Designing a minibinder against a Pseudomonas YafO family toxin

The target is a YafO family toxin from a Pseudomonas type II toxin-antitoxin system.

Target sequence: MTAVVLSRKLTIDLSTQFGAAAPYDFASEFQLWKNGGIGYGDTFGKNSLFARPPELVRLGMEKVHLETQADTARWNSMMDQGVTDPNAYTSNRVLVYSRLGDMQYQPFLLLQILDPGHAFMQDPSKVATLALFHEMERAAFAKRVIGDNWVVAGMP

Starting minibinder: MKKTILEKIKKIMKKNPIGFKLILKEIKGMSEDEAKDFIINLFREFYKEFEGLTVDEIYEIFKKA

In silico complex, binder last:
Amino acid sequence: MTAVVLSRKLTIDLSTQFGAAAPYDFASEFQLWKNGGIGYGDTFGKNSLFARPPELVRLGMEKVHLETQADTARWNSMMDQGVTDPNAYTSNRVLVYSRLGDMQYQPFLLLQILDPGHAFMQDPSKVATLALFHEMERAAFAKRVIGDNWVVAGMP
Amino acid sequence: MKKTILEKIKKIMKKNPIGFKLILKEIKGMSEDEAKDFIINLFREFYKEFEGLTVDEIYEIFKKA
Repeated sequence: MTAVVLSRKLTIDLSTQFGAAAPYDFASEFQLWKNGGIGYGDTFGKNSLFARPPELVRLGMEKVHLETQADTARWNSMMDQGVTDPNAYTSNRVLVYSRLGDMQYQPFLLLQILDPGHAFMQDPSKVATLALFHEMERAAFAKRVIGDNWVVAGMP
Repeated sequence: MKKTILEKIKKIMKKNPIGFKLILKEIKGMSEDEAKDFIINLFREFYKEFEGLTVDEIYEIFKKA
């Protein structure tokens, strides 16, 4: 079972925008994606290392494009045509996450949804803030500061 | 009072070196007004960590780092 933890910020953001069930639904969908239960093109598309600027490489952050209403028709058409290249499934809504490989069970930490994603990633100040946020959320989770505003799935 | 809060900020910076390296790089490339606006956005994200300091005080800490 893939362990998934949402950051406190992502939990609050999803709850506020889409209701109390949304963080749990998103965590479950991400688990399904990583467990191979859904493929690229359903919710999750292009996935790559978050490596710019190069200092970020040590954080192990990844980014995955999320299906939006604007992209649904194109993604569905590509799936119907049998397009298997995940890099074809692009959008401007991006989930930033990491695998916490230095922790037992190596959970995924889902950090933040960037929307619009390209503008966010081109802003060095926003990227610097995101990097700090990741370091602090990882440290808080490692101390088992799990309480209100965390969503945890698949942890023993 | 402020000495204790300053030591708290220094500890946080030491524990989170990658994020603060990037933040300090950005601040050093900014005008004072731009840096203070950036610090306001940091307050929005990290209010509890910066509690008890003003934007001006945080700017001086970051500029000296």

Every structure and binding outcome here is a computed prediction, with no affinity measurement behind it.

The first candidate changes the binder's asparagine 16 to alanine, in a loop resting against the target's Leu132 and Glu135. Does this make it a weaker predicted binder than the baseline, meaning the best design so far?

Result: No, a stronger one, and it becomes the baseline. Ala16 touches the target's Glu135 and Met136, and the binder's Lys15 also reaches Met136, though its Phe20 and Ile23 lose contact with Leu132. A small nonpolar side chain may let the loop settle more comfortably.

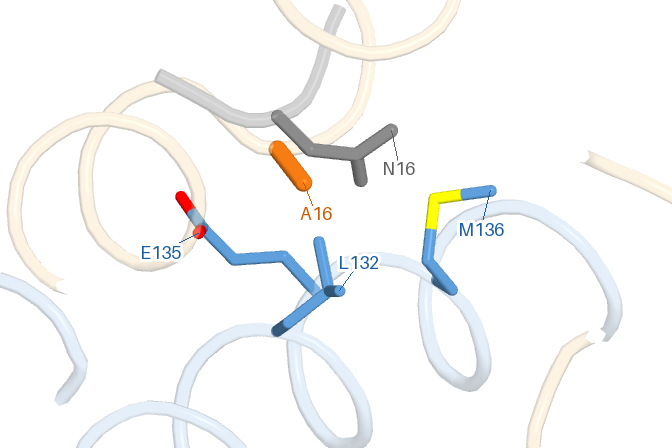
Asparagine 16 to alanine beside the target's Leu132, Glu135 and Met136, with the old side chain gray, the new one orange and target residues blue. In every panel, a dashed line is a polar contact in that particular model; the text follows the consensus of the predictions, so the two can differ.

The binder's Pro17, in helix 2, grazes the target's Glu135, while its loop residue Phe46 lies against Thr129, Leu132 and Phe133. If I change proline 17 to alanine and phenylalanine 46 to leucine, does predicted binding go down?

Result: Yes, it drops sharply, and the binder can no longer be placed reliably. Losing proline's rigidity or the ring's broad hydrophobic contact could be responsible, but the pair cannot be separated.

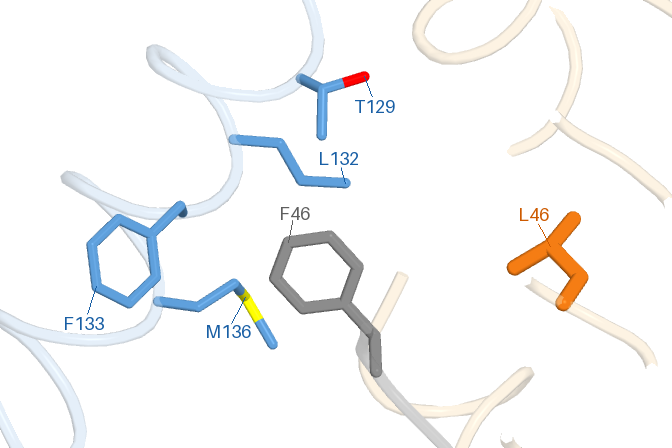
Phenylalanine 46 to leucine, overlaid on the earlier pose, with the target's Thr129, Leu132, Phe133 and Met136.

Ile23, in the binder's helix 2, sits against the target's Ala128. True or false: relative to the baseline, isoleucine 23 to phenylalanine would favor predicted binding?

Result: False; it strongly disfavors it. No dependable binding arrangement emerges, probably because the ring is too bulky for a spot where the helices approach closely.

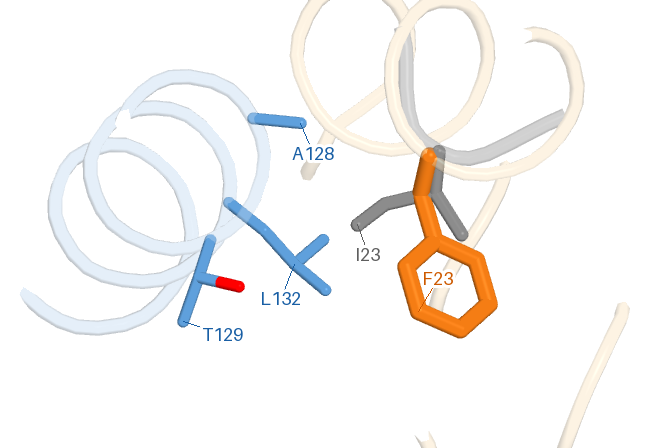
Isoleucine 23 to phenylalanine near the target's Ala128, Thr129 and Leu132.

Glu45, in the binder's helix 3, makes only slight contact with the target's Lys9. What does glutamate 45 to lysine do to the modelled interaction?

Result: It loosens it greatly, leaving the binder's position uncertain. Glu45 forms a salt bridge with that lysine in the starting design, so the charge reversal plausibly turns attraction into repulsion.

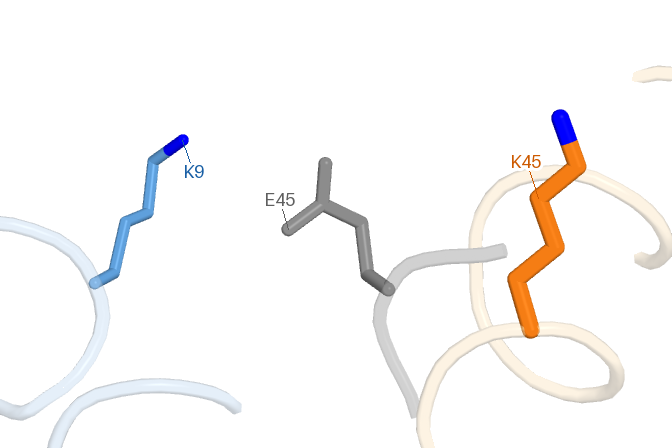
Glutamate 45 to lysine, overlaid on the earlier pose, with the target's Lys9.

The binder's Lys21, in helix 2, brushes the target's Glu55. Is a candidate with lysine 21 to alanine predicted to bind worse than the baseline?

Result: No, they're comparable, and the baseline stays. Ala21 has no lasting target contact, while the binder's Ile12, Ile23 and Glu45 gain contacts with the target's Met136, Leu132 and Lys9, respectively. The lysine seems dispensable, or these gains make up for it.

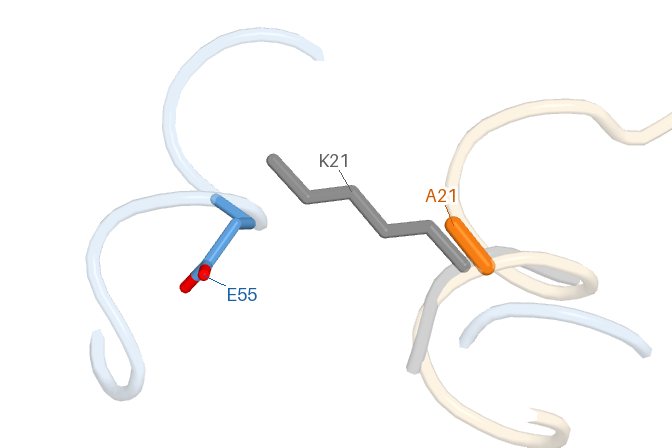
Lysine 21 to alanine near the target's Glu55.

One turn along, the binder's Lys25 also skims the target's Glu55. Up, down, or flat: predicted binding after lysine 25 to aspartate?

Result: Flat, so the substitution is not kept. Asp25 puts a negative charge near Glu55, but the binder's Lys21 now forms a salt bridge with that glutamate, which may offset the repulsion.

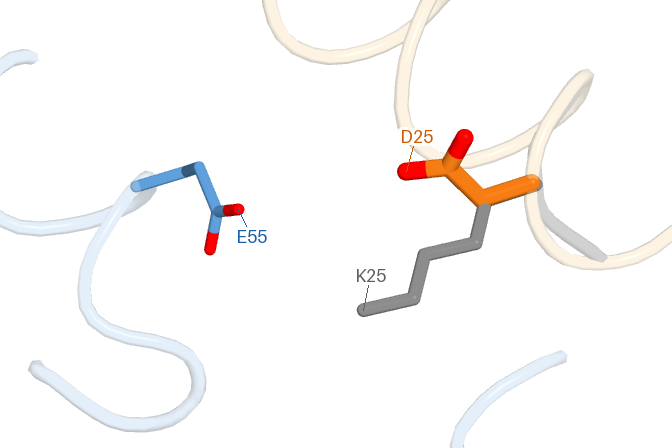
Lysine 25 to aspartate near the target's Glu55.

Glu26, in the binder's helix 2, rests against the target's Pro124 and Ser125 and hydrogen bonds to the serine. Does glutamate 26 to methionine weaken predicted binding?

Result: Yes, it is weaker. Met26 touches the same residues, and the binder's Ile23 picks up the target's Leu132, but the hydrogen bond is gone. Filling the space apparently cannot replace a carboxylate paired with the serine.

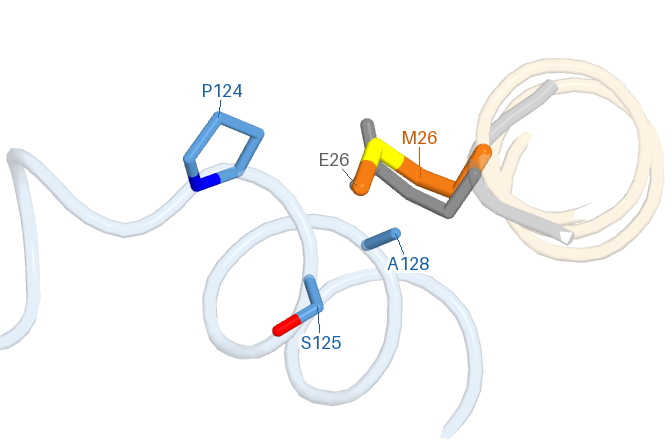
Glutamate 26 to methionine beside the target's Pro124, Ser125 and Ala128.

The binder's Leu22, also in helix 2, nestles among the target's Pro53, Glu55 and Ala128. If I change leucine 22 to valine, does predicted binding go down?

Result: Yes, it drops. Of those partners, Val22 keeps only Ala128. The binder's Ile23 gains Leu132, but its Ile18 loses Glu55 and its Glu26 loses Ser125, hydrogen bond included. Valine is probably too short to span the site and hold the helix in place.

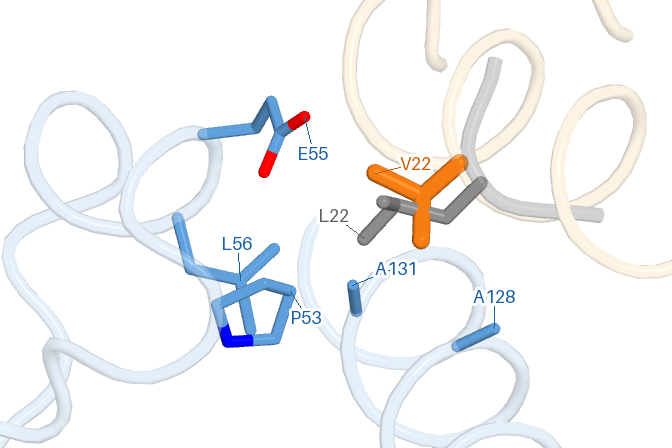
Leucine 22 to valine among the target's Pro53, Glu55, Leu56, Ala128 and Ala131.

Lys15, in the binder's loop before helix 2, leans on the target's Met136 and lies near its Lys143. True or false: lysine 15 to proline would favor predicted binding?

Result: True, by a wide margin, and this becomes the baseline. Pro15 only lightly touches the target's Glu135 and Ala139. The gain more likely comes from removing a positive charge near Lys143, stiffening the loop, or both.

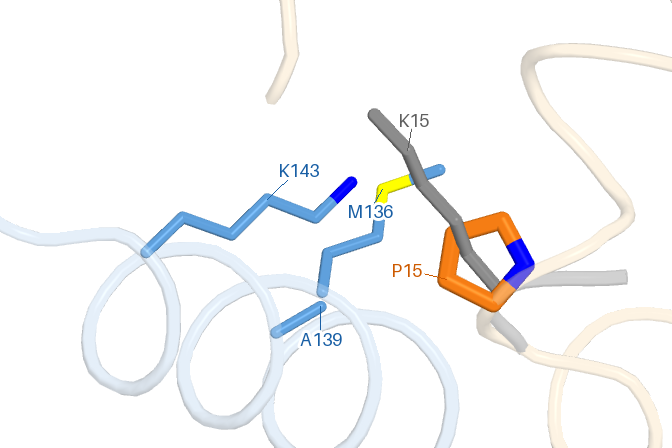
Lysine 15 to proline near the target's Met136, Ala139 and Lys143.

The binder's Leu22 still meets the target's Pro53, Glu55 and Ala128, and its Leu42, in helix 3, meets Thr129. What do leucine 22 to phenylalanine and leucine 42 to phenylalanine together do to the modelled interaction?

Result: They loosen it severely, and no trustworthy complex emerges. Either ring could overcrowd the interface, and this candidate cannot tell us which matters.

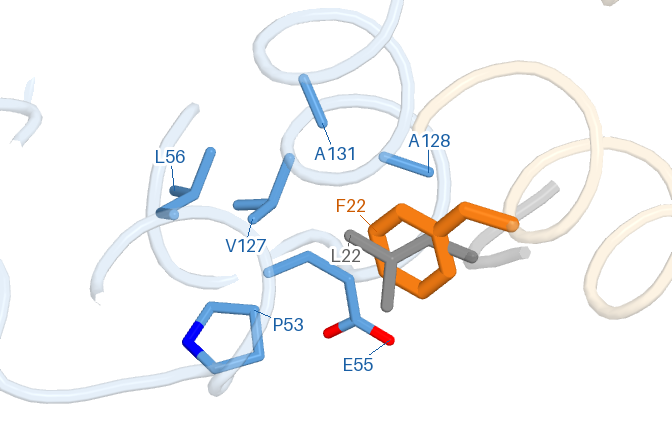
Leucine 22 to phenylalanine with the target's Pro53, Glu55, Leu56, Val127, Ala128 and Ala131.

Neither Leu24, in the binder's helix 2, nor Ala65, at its C-terminus, keeps contact with the target. Is a candidate with leucine 24 to isoleucine and alanine 65 to valine predicted to bind worse than the baseline?

Result: No, it's better, and both substitutions enter the baseline. The new residues also stay clear of the target, so contacts do not explain the gain, and neither can be credited alone.

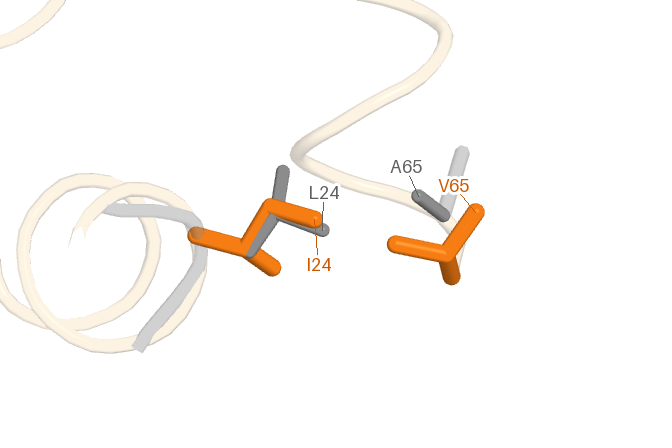
Leucine 24 to isoleucine and alanine 65 to valine, with no target residue close enough to draw.

Phe38, in the binder's helix 3, lies against the target's Ser125. Up, down, or flat: predicted binding after phenylalanine 38 to tyrosine?

Result: Down, a long way, with no reliable placement of the binder. Tyrosine adds only a hydroxyl, but a snug site may offer it neither room nor a suitably placed hydrogen bonding partner.

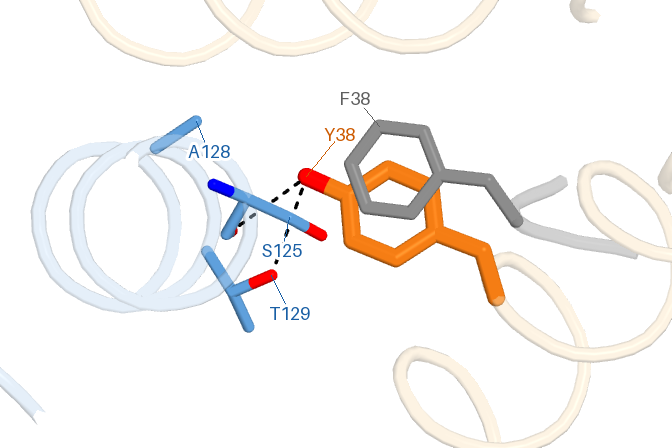
Phenylalanine 38 to tyrosine near the target's Ser125, Ala128 and Thr129.

Ile12, in the binder's helix 1, just reaches the target's Met136. Does isoleucine 12 to arginine make a weaker predicted binder?

Result: Yes, much weaker, and how it would dock is unclear. So slight a contact hardly explains this. The isoleucine may support the binder's own hydrophobic core, where a charge would be costly.

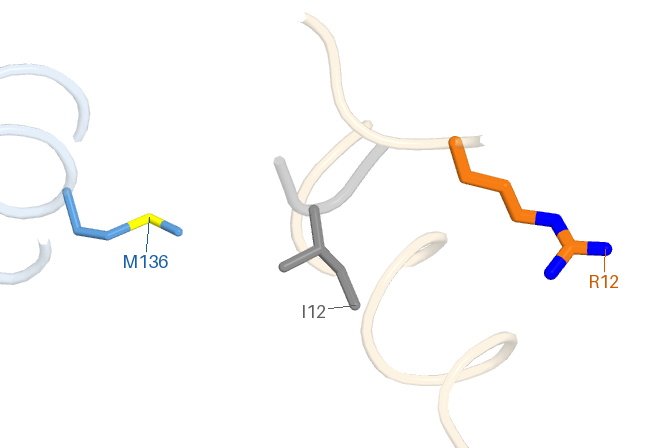
Isoleucine 12 to arginine, overlaid on the earlier pose, with the target's Met136.

The binder's Leu22 sits among the target's Pro53, Glu55 and Ala128, and its Lys25 grazes Glu55. If I change leucine 22 to aspartate and lysine 25 to arginine, does predicted binding go down?

Result: Yes, it drops steeply, and no convincing bound arrangement remains. Aspartate is the likelier cause, since it brings a short, negative side chain into a largely nonpolar site beside Glu55, but neither substitution is tested alone.

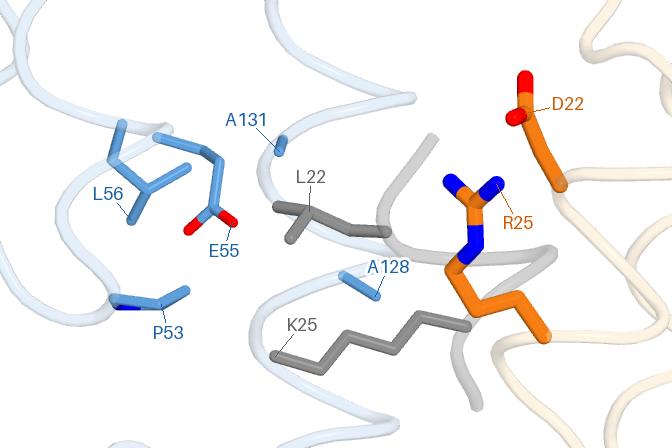
Leucine 22 to aspartate and lysine 25 to arginine, overlaid on the earlier pose, with the target's Pro53, Glu55, Leu56 and Ala128.

Leu6, in the binder's helix 1, has no consistent contact with the target. True or false: leucine 6 to lysine would favor predicted binding?

Result: False; it is essentially unaffected, and the baseline stays. Lys6 also remains off the interface, which probably explains the tolerance. The binder's Lys21 loses contact with the target's Glu55 at no evident cost.

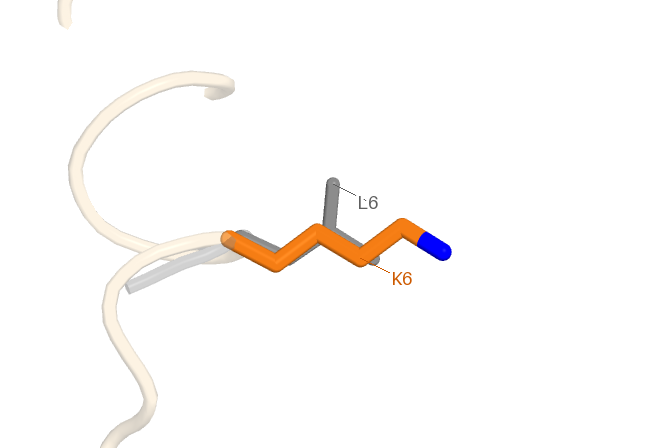
Leucine 6 to lysine, with no target residue close enough to draw.

Ile40, in the binder's helix 3, also lies away from the target. What does isoleucine 40 to serine do to the modelled interaction?

Result: Nothing notable; the interaction holds, and the substitution is not kept. Ser40 finds no target partner either, suggesting that the interface does not depend on a large hydrophobic residue here.

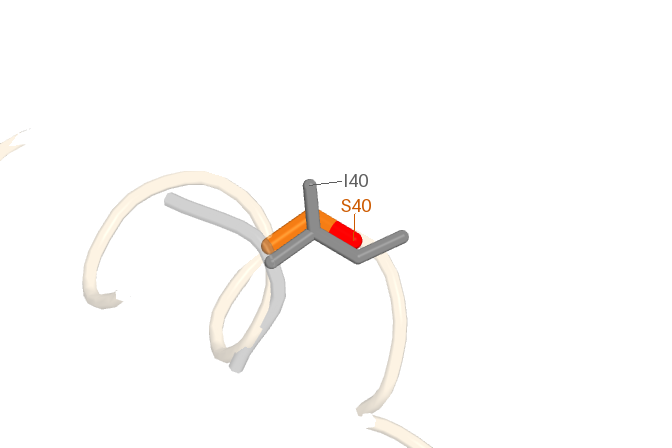
Isoleucine 40 to serine, with no target residue close enough to draw.

The binder's Glu26 still touches the target's Pro124 and hydrogen bonds to Ser125. Is a candidate with glutamate 26 to histidine predicted to bind worse than the baseline?

Result: Yes, far worse. His26 touches both residues but makes no hydrogen bond to the serine, and a new salt bridge from the binder's Lys25 to the target's Glu55 does not compensate. As with methionine, the lost bond is the likely problem.

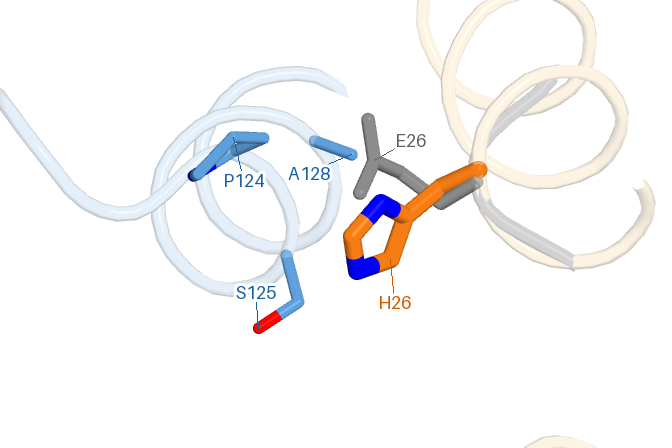
Glutamate 26 to histidine beside the target's Pro124, Ser125 and Ala128.

The binder's loop residue Ala16 meets the target's Glu135 and Met136, and its Phe20, in helix 2, covers Leu132 and Met136. Up, down, or flat: predicted binding after alanine 16 to leucine and phenylalanine 20 to methionine?

Result: Far down, with the binder's location left in doubt. Leucine may crowd the loop, or flexible methionine may cover the hydrophobic patch less well than a ring; their effects cannot be untangled.

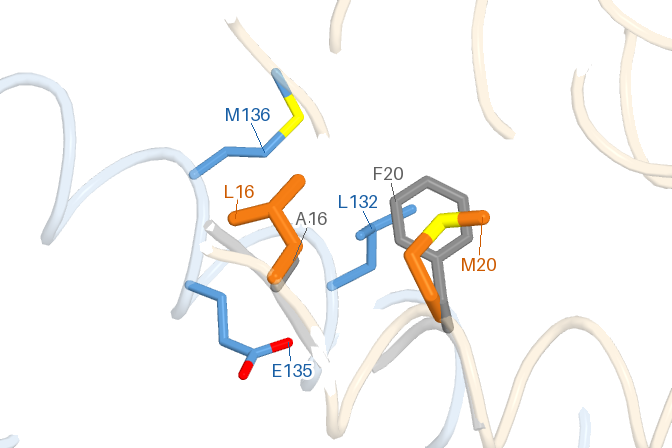
Alanine 16 to leucine and phenylalanine 20 to methionine near the target's Leu132, Glu135 and Met136.

The binder's Ile12, in helix 1, remains in light contact with the target's Met136. Does isoleucine 12 to lysine weaken predicted binding?

Result: Yes, greatly, and no credible complex emerges. Lysine fares like arginine, which suggests that a long, positive side chain suits this apparently hydrophobic spot poorly.

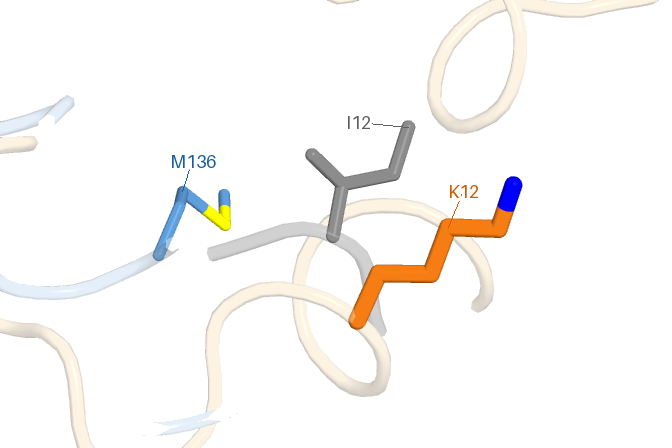
Isoleucine 12 to lysine, overlaid on the earlier pose, with the target's Met136.

The best design overall is the eleventh candidate, which carries lysine 15 to proline, asparagine 16 to alanine, leucine 24 to isoleucine and alanine 65 to valine. It is predicted to bind far better than the starting design, with a confidently modelled interface.

Final minibinder: MKKTILEKIKKIMKPAPIGFKLIIKEIKGMSEDEAKDFIINLFREFYKEFEGLTVDEIYEIFKKV

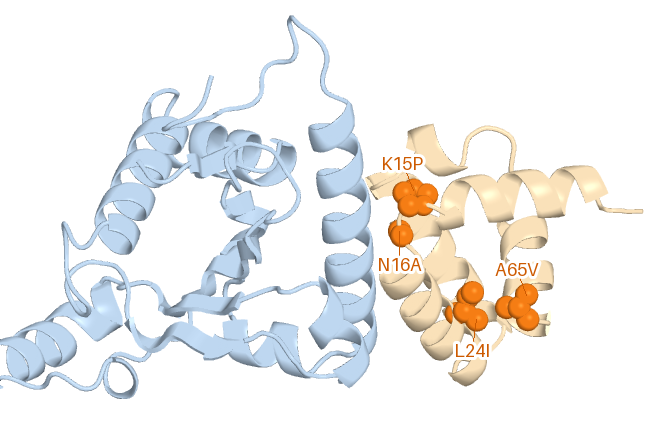
The final complex, with the target pale blue, the binder pale orange and side chains that differ from the start as orange spheres.

For this target, the predictions favor a closely fitted, mostly hydrophobic face with well-placed polar anchors. The binder's Ile18 lies against the target's Glu55, Arg58 and Leu59, and the backbone of Ile18 and Gly19 hydrogen bonds to Glu135, though neither position is varied here. The binder's Phe20 and Phe46 cover the target's patch around Leu132 and Met136, and are worth keeping, although each is changed only as part of a pair.

Elsewhere on the binder, the predictions favor leucine at 22 to span the target's Pro53 and Ala128, isoleucine at 23, phenylalanine at 38, and glutamate at 26 to hydrogen bond with Ser125. The loop before helix 2 does best with compact, uncharged residues, proline at 15 and alanine at 16. Binder positions 6, 21, 25 and 40 tolerate the substitutions tried.

The predictions argue against extra bulk at binder positions 23 and 38, a shorter side chain at 22, losing the hydrogen bond at 26, and positive charge at 12, at 15 near the target's Lys143, or at 45 near its Lys9.